Client: The target is a PilZ domain-containing protein from Planococcaceae: MFYKRLESFRYTFGTPPEITMKIKNASGDIIIYSLLLDISPKGAKVFTEKEIEMVDEFVRLKFILNHEIIIADAKIAWKNQYEEGWLYGVDFERNPIKEMLISNEIRELKEIEMH

The starting nanobody, numbered sequentially along its chain, is: QVQLVESGGGMVQPGGSLRLSCAASGFTFSILSMSWVRRAPGKGPEWVSDIYGLSGSIWYADSVKGRFTISRDNAKNTLYLQMNSLKPEDTALYYCARLIGGPRLRADHWGQGTQVTVSS

Predicted structure:
Amino acid sequence: MFYKRLESFRYTFGTPPEITMKIKNASGDIIIYSLLLDISPKGAKVFTEKEIEMVDEFVRLKFILNHEIIIADAKIAWKNQYEEGWLYGVDFERNPIKEMLISNEIRELKEIEMH
Amino acid sequence: QVQLVESGGGMVQPGGSLRLSCAASGFTFSILSMSWVRRAPGKGPEWVSDIYGLSGSIWYADSVKGRFTISRDNAKNTLYLQMNSLKPEDTALYYCARLIGGPRLRADHWGQGTQVTVSS
Repeated sequence: MFYKRLESFRYTFGTPPEITMKIKNASGDIIIYSLLLDISPKGAKVFTEKEIEMVDEFVRLKFILNHEIIIADAKIAWKNQYEEGWLYGVDFERNPIKEMLISNEIRELKEIEMH
Repeated sequence: QVQLVESGGGMVQPGGSLRLSCAASGFTFSILSMSWVRRAPGKGPEWVSDIYGLSGSIWYADSVKGRFTISRDNAKNTLYLQMNSLKPEDTALYYCARLIGGPRLRADHWGQGTQVTVSS
């Protein structure tokens, strides 16, 4: 099922930052690095050079957009191969505090770009 | 392993043109943003131009705007800088750099540079 996200809530990075993701694979909990391509209060799109091997669909993201360290629990919603790497869409667990924090950080990034 | 190799530098007279190339390998070039930075003798690094991977947005320093054109060929993993109407003050060692975003935009890899010399 495909749906269009509301564009006013999404921030697309011109230069993707590197973020960390904690996932569970056959060896236990591991940390991998990914590029954050876009983000909204409800989810994100990330890129990895290698396919993520995980035993379930849950991931914990840790990132800084502007000032604050944000830790967001999420579920993999979709994946697609892109060139030699992989794109993943993740849906954040509903958390009004985290949603507001992400929204505020996005607003700050947009204000910086206007200067 | 990430590698960036610049080429195409040389000596030209004022008003001349040069095209620099930067061959990239070891990463997914099309997604990452790239930059040209130059260092004149006795001076610190000076940003020249950025080209973003995903958006394709392009930015130039005021000192080169209208004279230099940055471009990329994602099929060849190559970054370019077309330099026209060259001036003596463009004399510098030119580096290509790979950019990583975050709270501050930063270069995490760069090459050894290619020399551009503009003199009569």

Consultant: The structures here are computer models, and every effect on binding is predicted from them rather than measured.

Client: What does the nanobody substitution I31Y do? I31, in CDR1, rests against the target's F47 and Y82.

Consultant: Predicted binding is far weaker than for the starting sequence. The mutant has no reliable placement on the target, but tyrosine may be too bulky for the space beside those two rings.

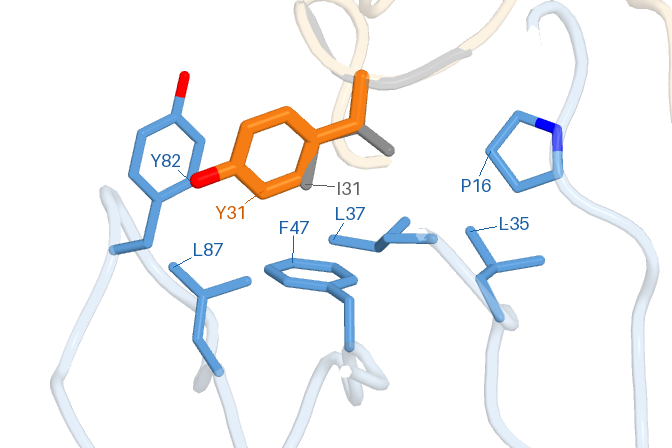
I31Y is laid onto the earlier design's pose, with the old side chain gray, the new one orange, and target residues P16, L35, L37, F47, Y82 and L87 blue. These views use one predicted model apiece and draw its polar contacts as dashes; the text goes by what most predictions agree on, which may be fewer bonds.

Client: And G102I? This CDR3 glycine only grazes the target's P17.

Consultant: The mutant is expected to be a much weaker binder, and its position is uncertain. The loop may need a backbone shape that suits glycine but strains a branched residue.

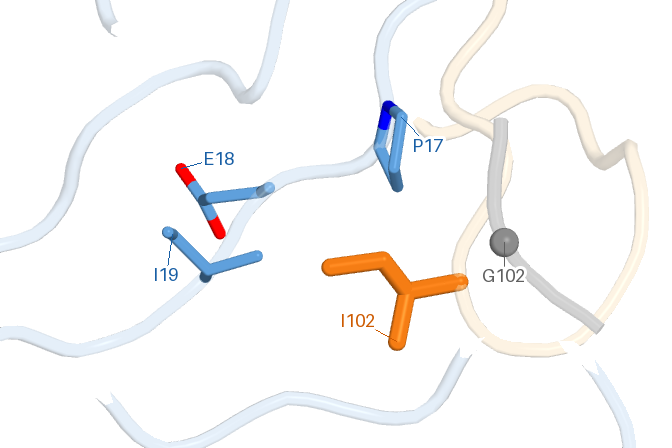
G102I is shown with target residues P17, E18 and I19.

Client: What about I31D, replacing the isoleucine against target F47 and Y82?

Consultant: Predicted binding is much weaker, with no dependable picture of the complex. Aspartate would lose hydrophobic contact and put a charge against aromatic rings, which is probably costly.

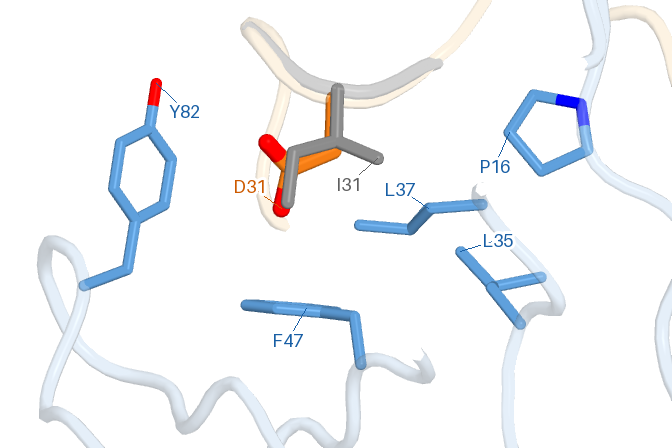
I31D is laid onto the earlier design's pose beside target residues P16, L35, L37, F47 and Y82.

Client: G101 in CDR3 makes a backbone-to-backbone hydrogen bond with target P16. How does G101Q fare?

Consultant: It is expected to be a far weaker binder, and its contacts cannot be assigned. Glutamine has the same backbone groups, but its side chain may keep the two chains from meeting closely.

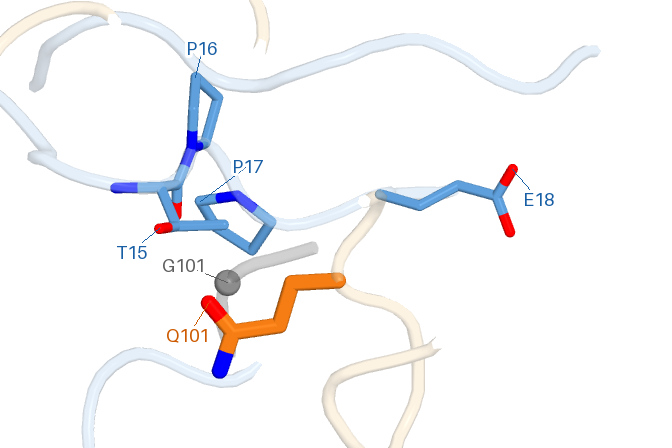
G101Q appears with target residues T15, P16, P17 and E18.

Client: What happens with S33N? This CDR1 serine hydrogen-bonds to the backbone of target G14, and both touches and hydrogen-bonds to target T15.

Consultant: Predicted binding is far weaker, and no convincing arrangement emerges. Asparagine is also polar, but may be too long for bonds made at serine's reach.

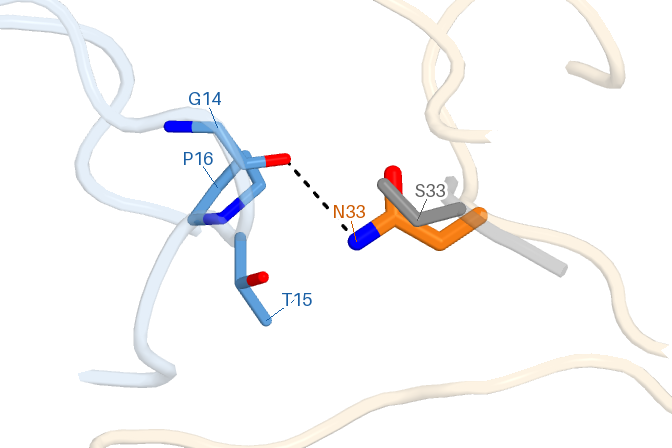
S33N is shown beside target residues G14, T15 and P16.

Client: And P103S, where the CDR3 proline lies against target I64?

Consultant: This mutant is expected to bind much more weakly. Its placement is unclear, though serine plausibly gives up both a nonpolar contact and proline's stiffening of the loop.

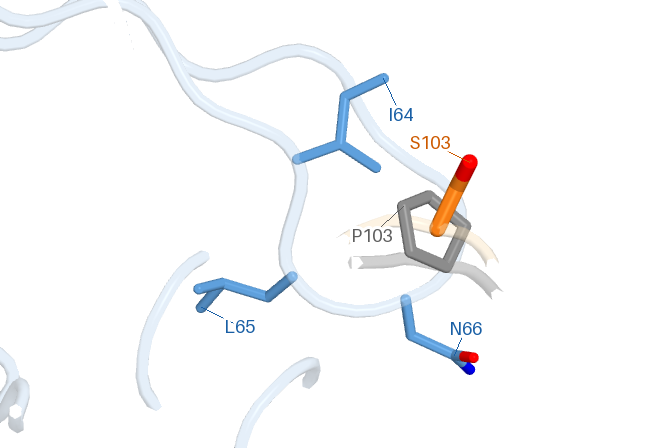
P103S appears with target residues I64, L65 and N66.

Client: What does G102S do at the glycine that brushes target P17?

Consultant: It makes predicted binding far weaker, leaving no trustworthy pose. Since small, polar serine fares badly just as isoleucine does, glycine's backbone freedom may matter more than its faint contact.

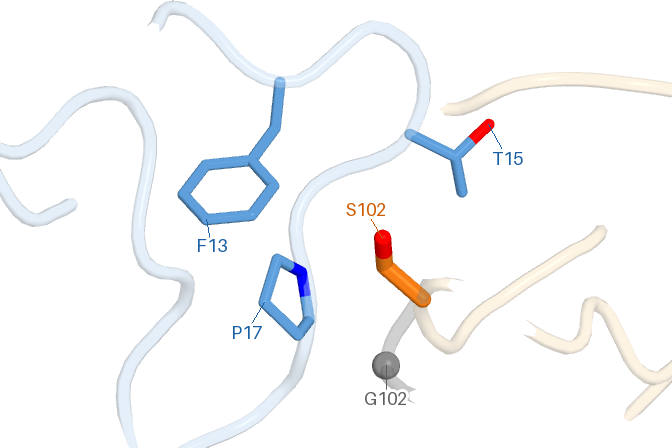
G102S is shown with target residues F13, T15 and P17.

Client: And G101S, at the glycine bonded to the backbone of target P16?

Consultant: A much weaker binder is expected. The complex is unresolved in the model, but the result suggests that even a short side chain disturbs this close approach.

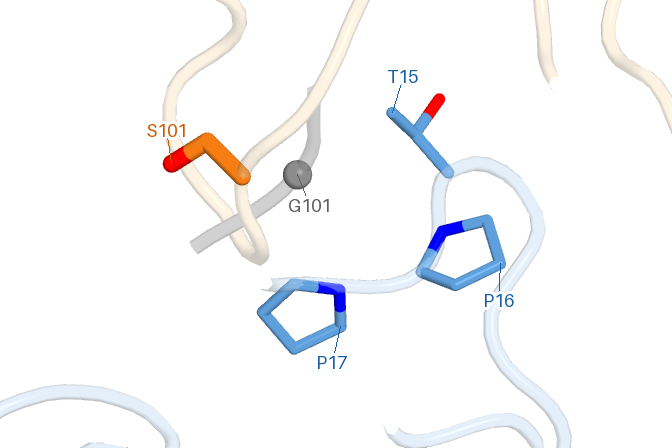
G101S appears beside target residues T15, P16 and P17.

Client: L99 in CDR3 makes only glancing contact with target T15. What about L99T?

Consultant: Predicted binding is far weaker, with no settled orientation. So light a contact does not explain the loss; leucine may instead support the loop's shape.

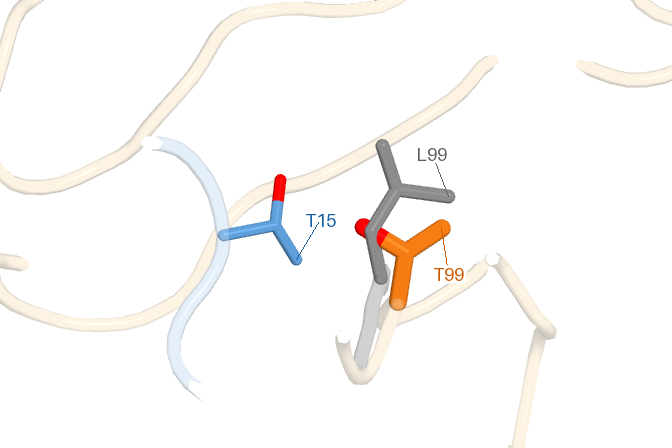
L99T is shown with target residue T15.

Client: L105, also in CDR3, sits against target T15. How does L105S do?

Consultant: It is expected to be a weaker binder, though the drop is smaller than the earlier ones. Its contacts are uncertain, but serine probably offers too little nonpolar surface to cover the threonine.

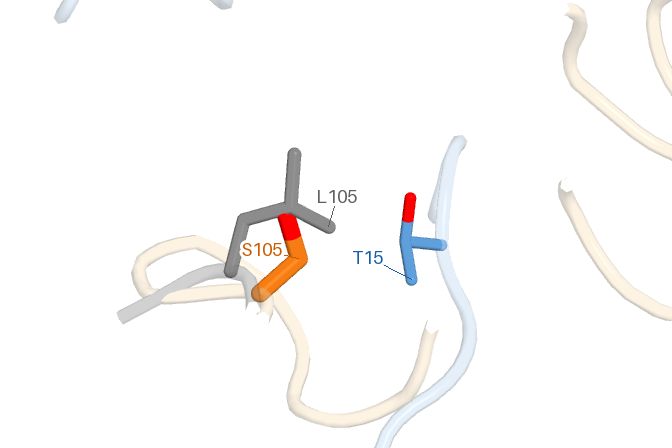
L105S appears beside target residue T15.

Client: And L105I, at that same contact with target T15?

Consultant: Predicted binding is stronger, so this mutant becomes the parent sequence. Isoleucine still meets T15, and its different branching may fit more snugly while keeping leucine's hydrophobic bulk.

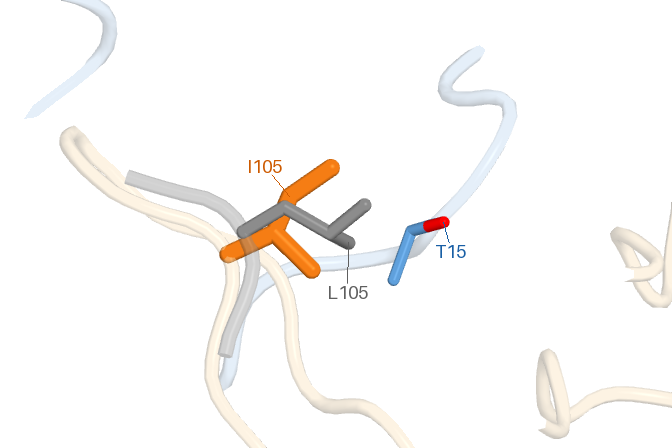
L105I is shown with target residue T15.

Client: Y52 in CDR2 lies against target G14. What does Y52H do in the new parent sequence?

Consultant: The mutant is expected to be a stronger binder, and Y52H is carried forward with L105I. Histidine keeps the G14 contact. Its smaller ring may sit more comfortably there, although the contacts alone do not explain the gain.

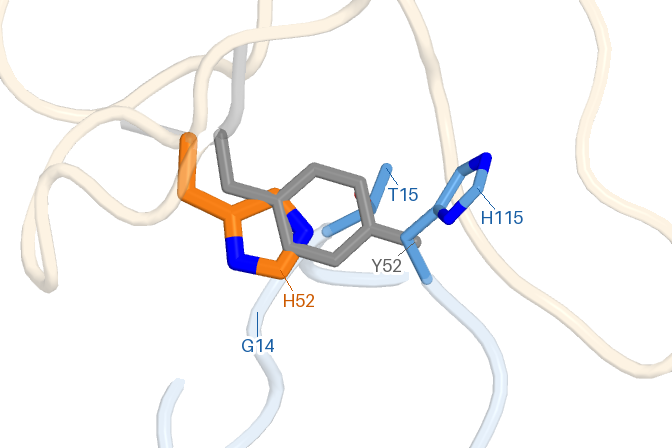
Y52H appears with target residues G14, T15 and H115.

Client: What about G101L, at the backbone hydrogen bond to target P16?

Consultant: Compared with the parent sequence, predicted binding is much weaker, and the nanobody cannot be placed reliably. With glutamine, serine and leucine all disfavored, the position seems to need glycine's size or flexibility.

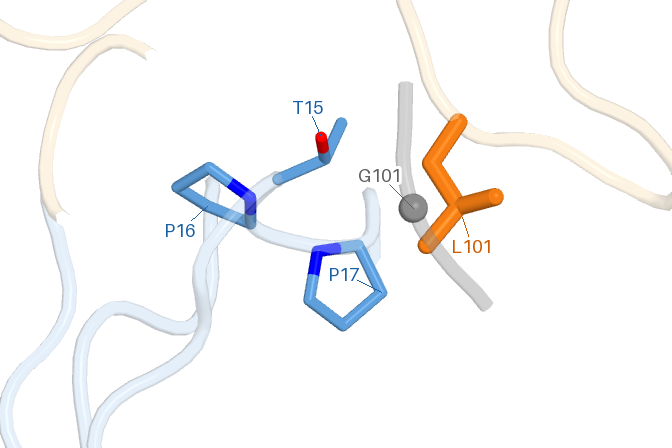
G101L is shown beside target residues T15, P16 and P17.

Client: L32 in CDR1 touches the target's L35. How does L32Y fare?

Consultant: It is expected to be a far stronger binder, and the substitution joins the parent sequence. Tyrosine also contacts L35. It gains no new partner, so one possible explanation is that the broad ring covers that leucine better.

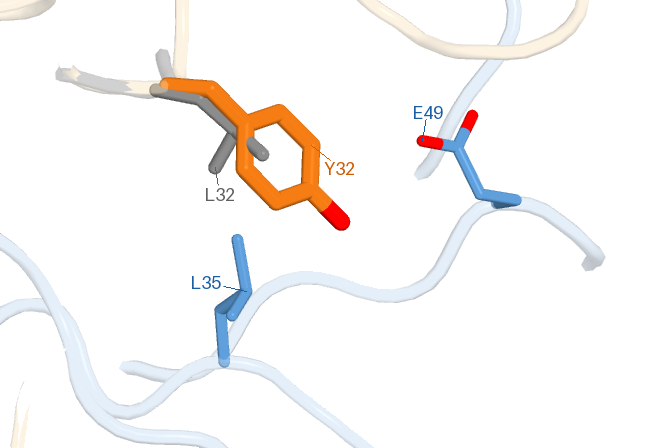
L32Y appears with target residues L35 and E49.

Client: And S33H, replacing the serine that hydrogen-bonds to target G14 and T15?

Consultant: Predicted binding is far weaker, so serine stays. Histidine still touches and hydrogen-bonds to T15, but the bond to the G14 backbone is gone. Together with S33N, this suggests that a small side chain is needed to satisfy both partners.

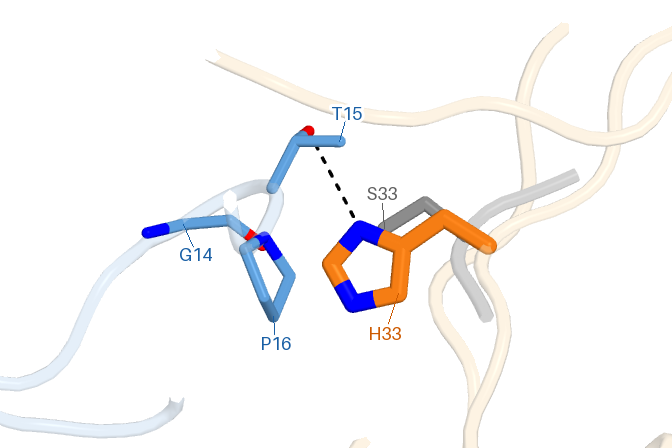
S33H is shown with target residues G14, T15 and P16.

Client: D108 in CDR3 has no consistent contact with the target. What does D108S do?

Consultant: Predicted binding is essentially unchanged, and the parent sequence keeps aspartate. Serine makes no lasting contact either, which probably explains why removing the charge matters little.

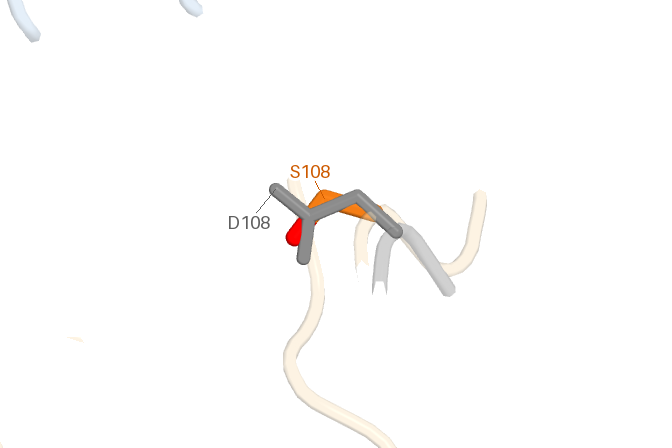
D108S is shown with no target residue near enough to draw.

Client: Which design comes out best overall?

Consultant: It is L32Y+Y52H+L105I, which has a confidently modelled interface and is expected to be a far stronger binder than the start. Its sequence is: QVQLVESGGGMVQPGGSLRLSCAASGFTFSIYSMSWVRRAPGKGPEWVSDIHGLSGSIWYADSVKGRFTISRDNAKNTLYLQMNSLKPEDTALYYCARLIGGPRIRADHWGQGTQVTVSS

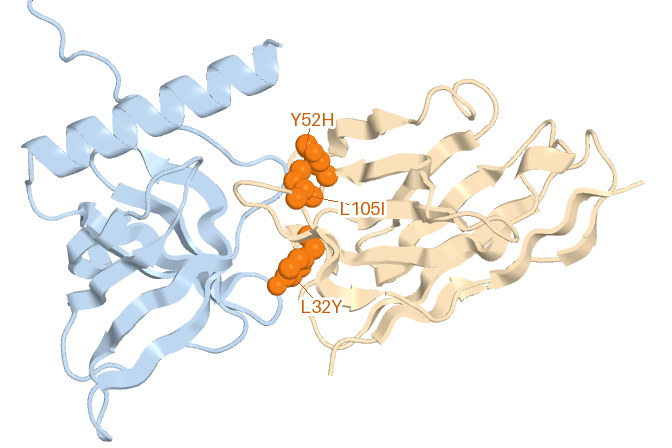
The whole final complex shows the target in pale blue and the binder in pale orange, with the side chains changed by L32Y+Y52H+L105I as orange spheres.

Client: So what does this target want from a binder?

Consultant: Along the target's strands, the predictions favor hydrophobic and aromatic contacts from CDR1: isoleucine at 31 against target F47 and Y82, and tyrosine at 32 against target L35. In the best model, binder T28 also touches target F47, Y82 and E83 and hydrogen-bonds to E49, while binder S30 hydrogen-bonds to target Y82 and E83. No mutant tests those two positions.

Around the target's loop from G14 to P17, they favor a close fit. The binder's small S33 hydrogen-bonds to G14 and T15, and its G101 pairs with the P16 backbone. Beside these, binder H52 lies on target G14, I105 on target T15, and the untested I100 on target P17. Binder P103 reaches another target loop at I64 and N66.

The predictions disfavor a bulky ring or negative charge at binder position 31, larger side chains at 33, and small polar replacements at 99, 103 or 105. They also favor keeping glycine at both 101 and 102: even a residue that scarcely meets the target may shape the loop that does.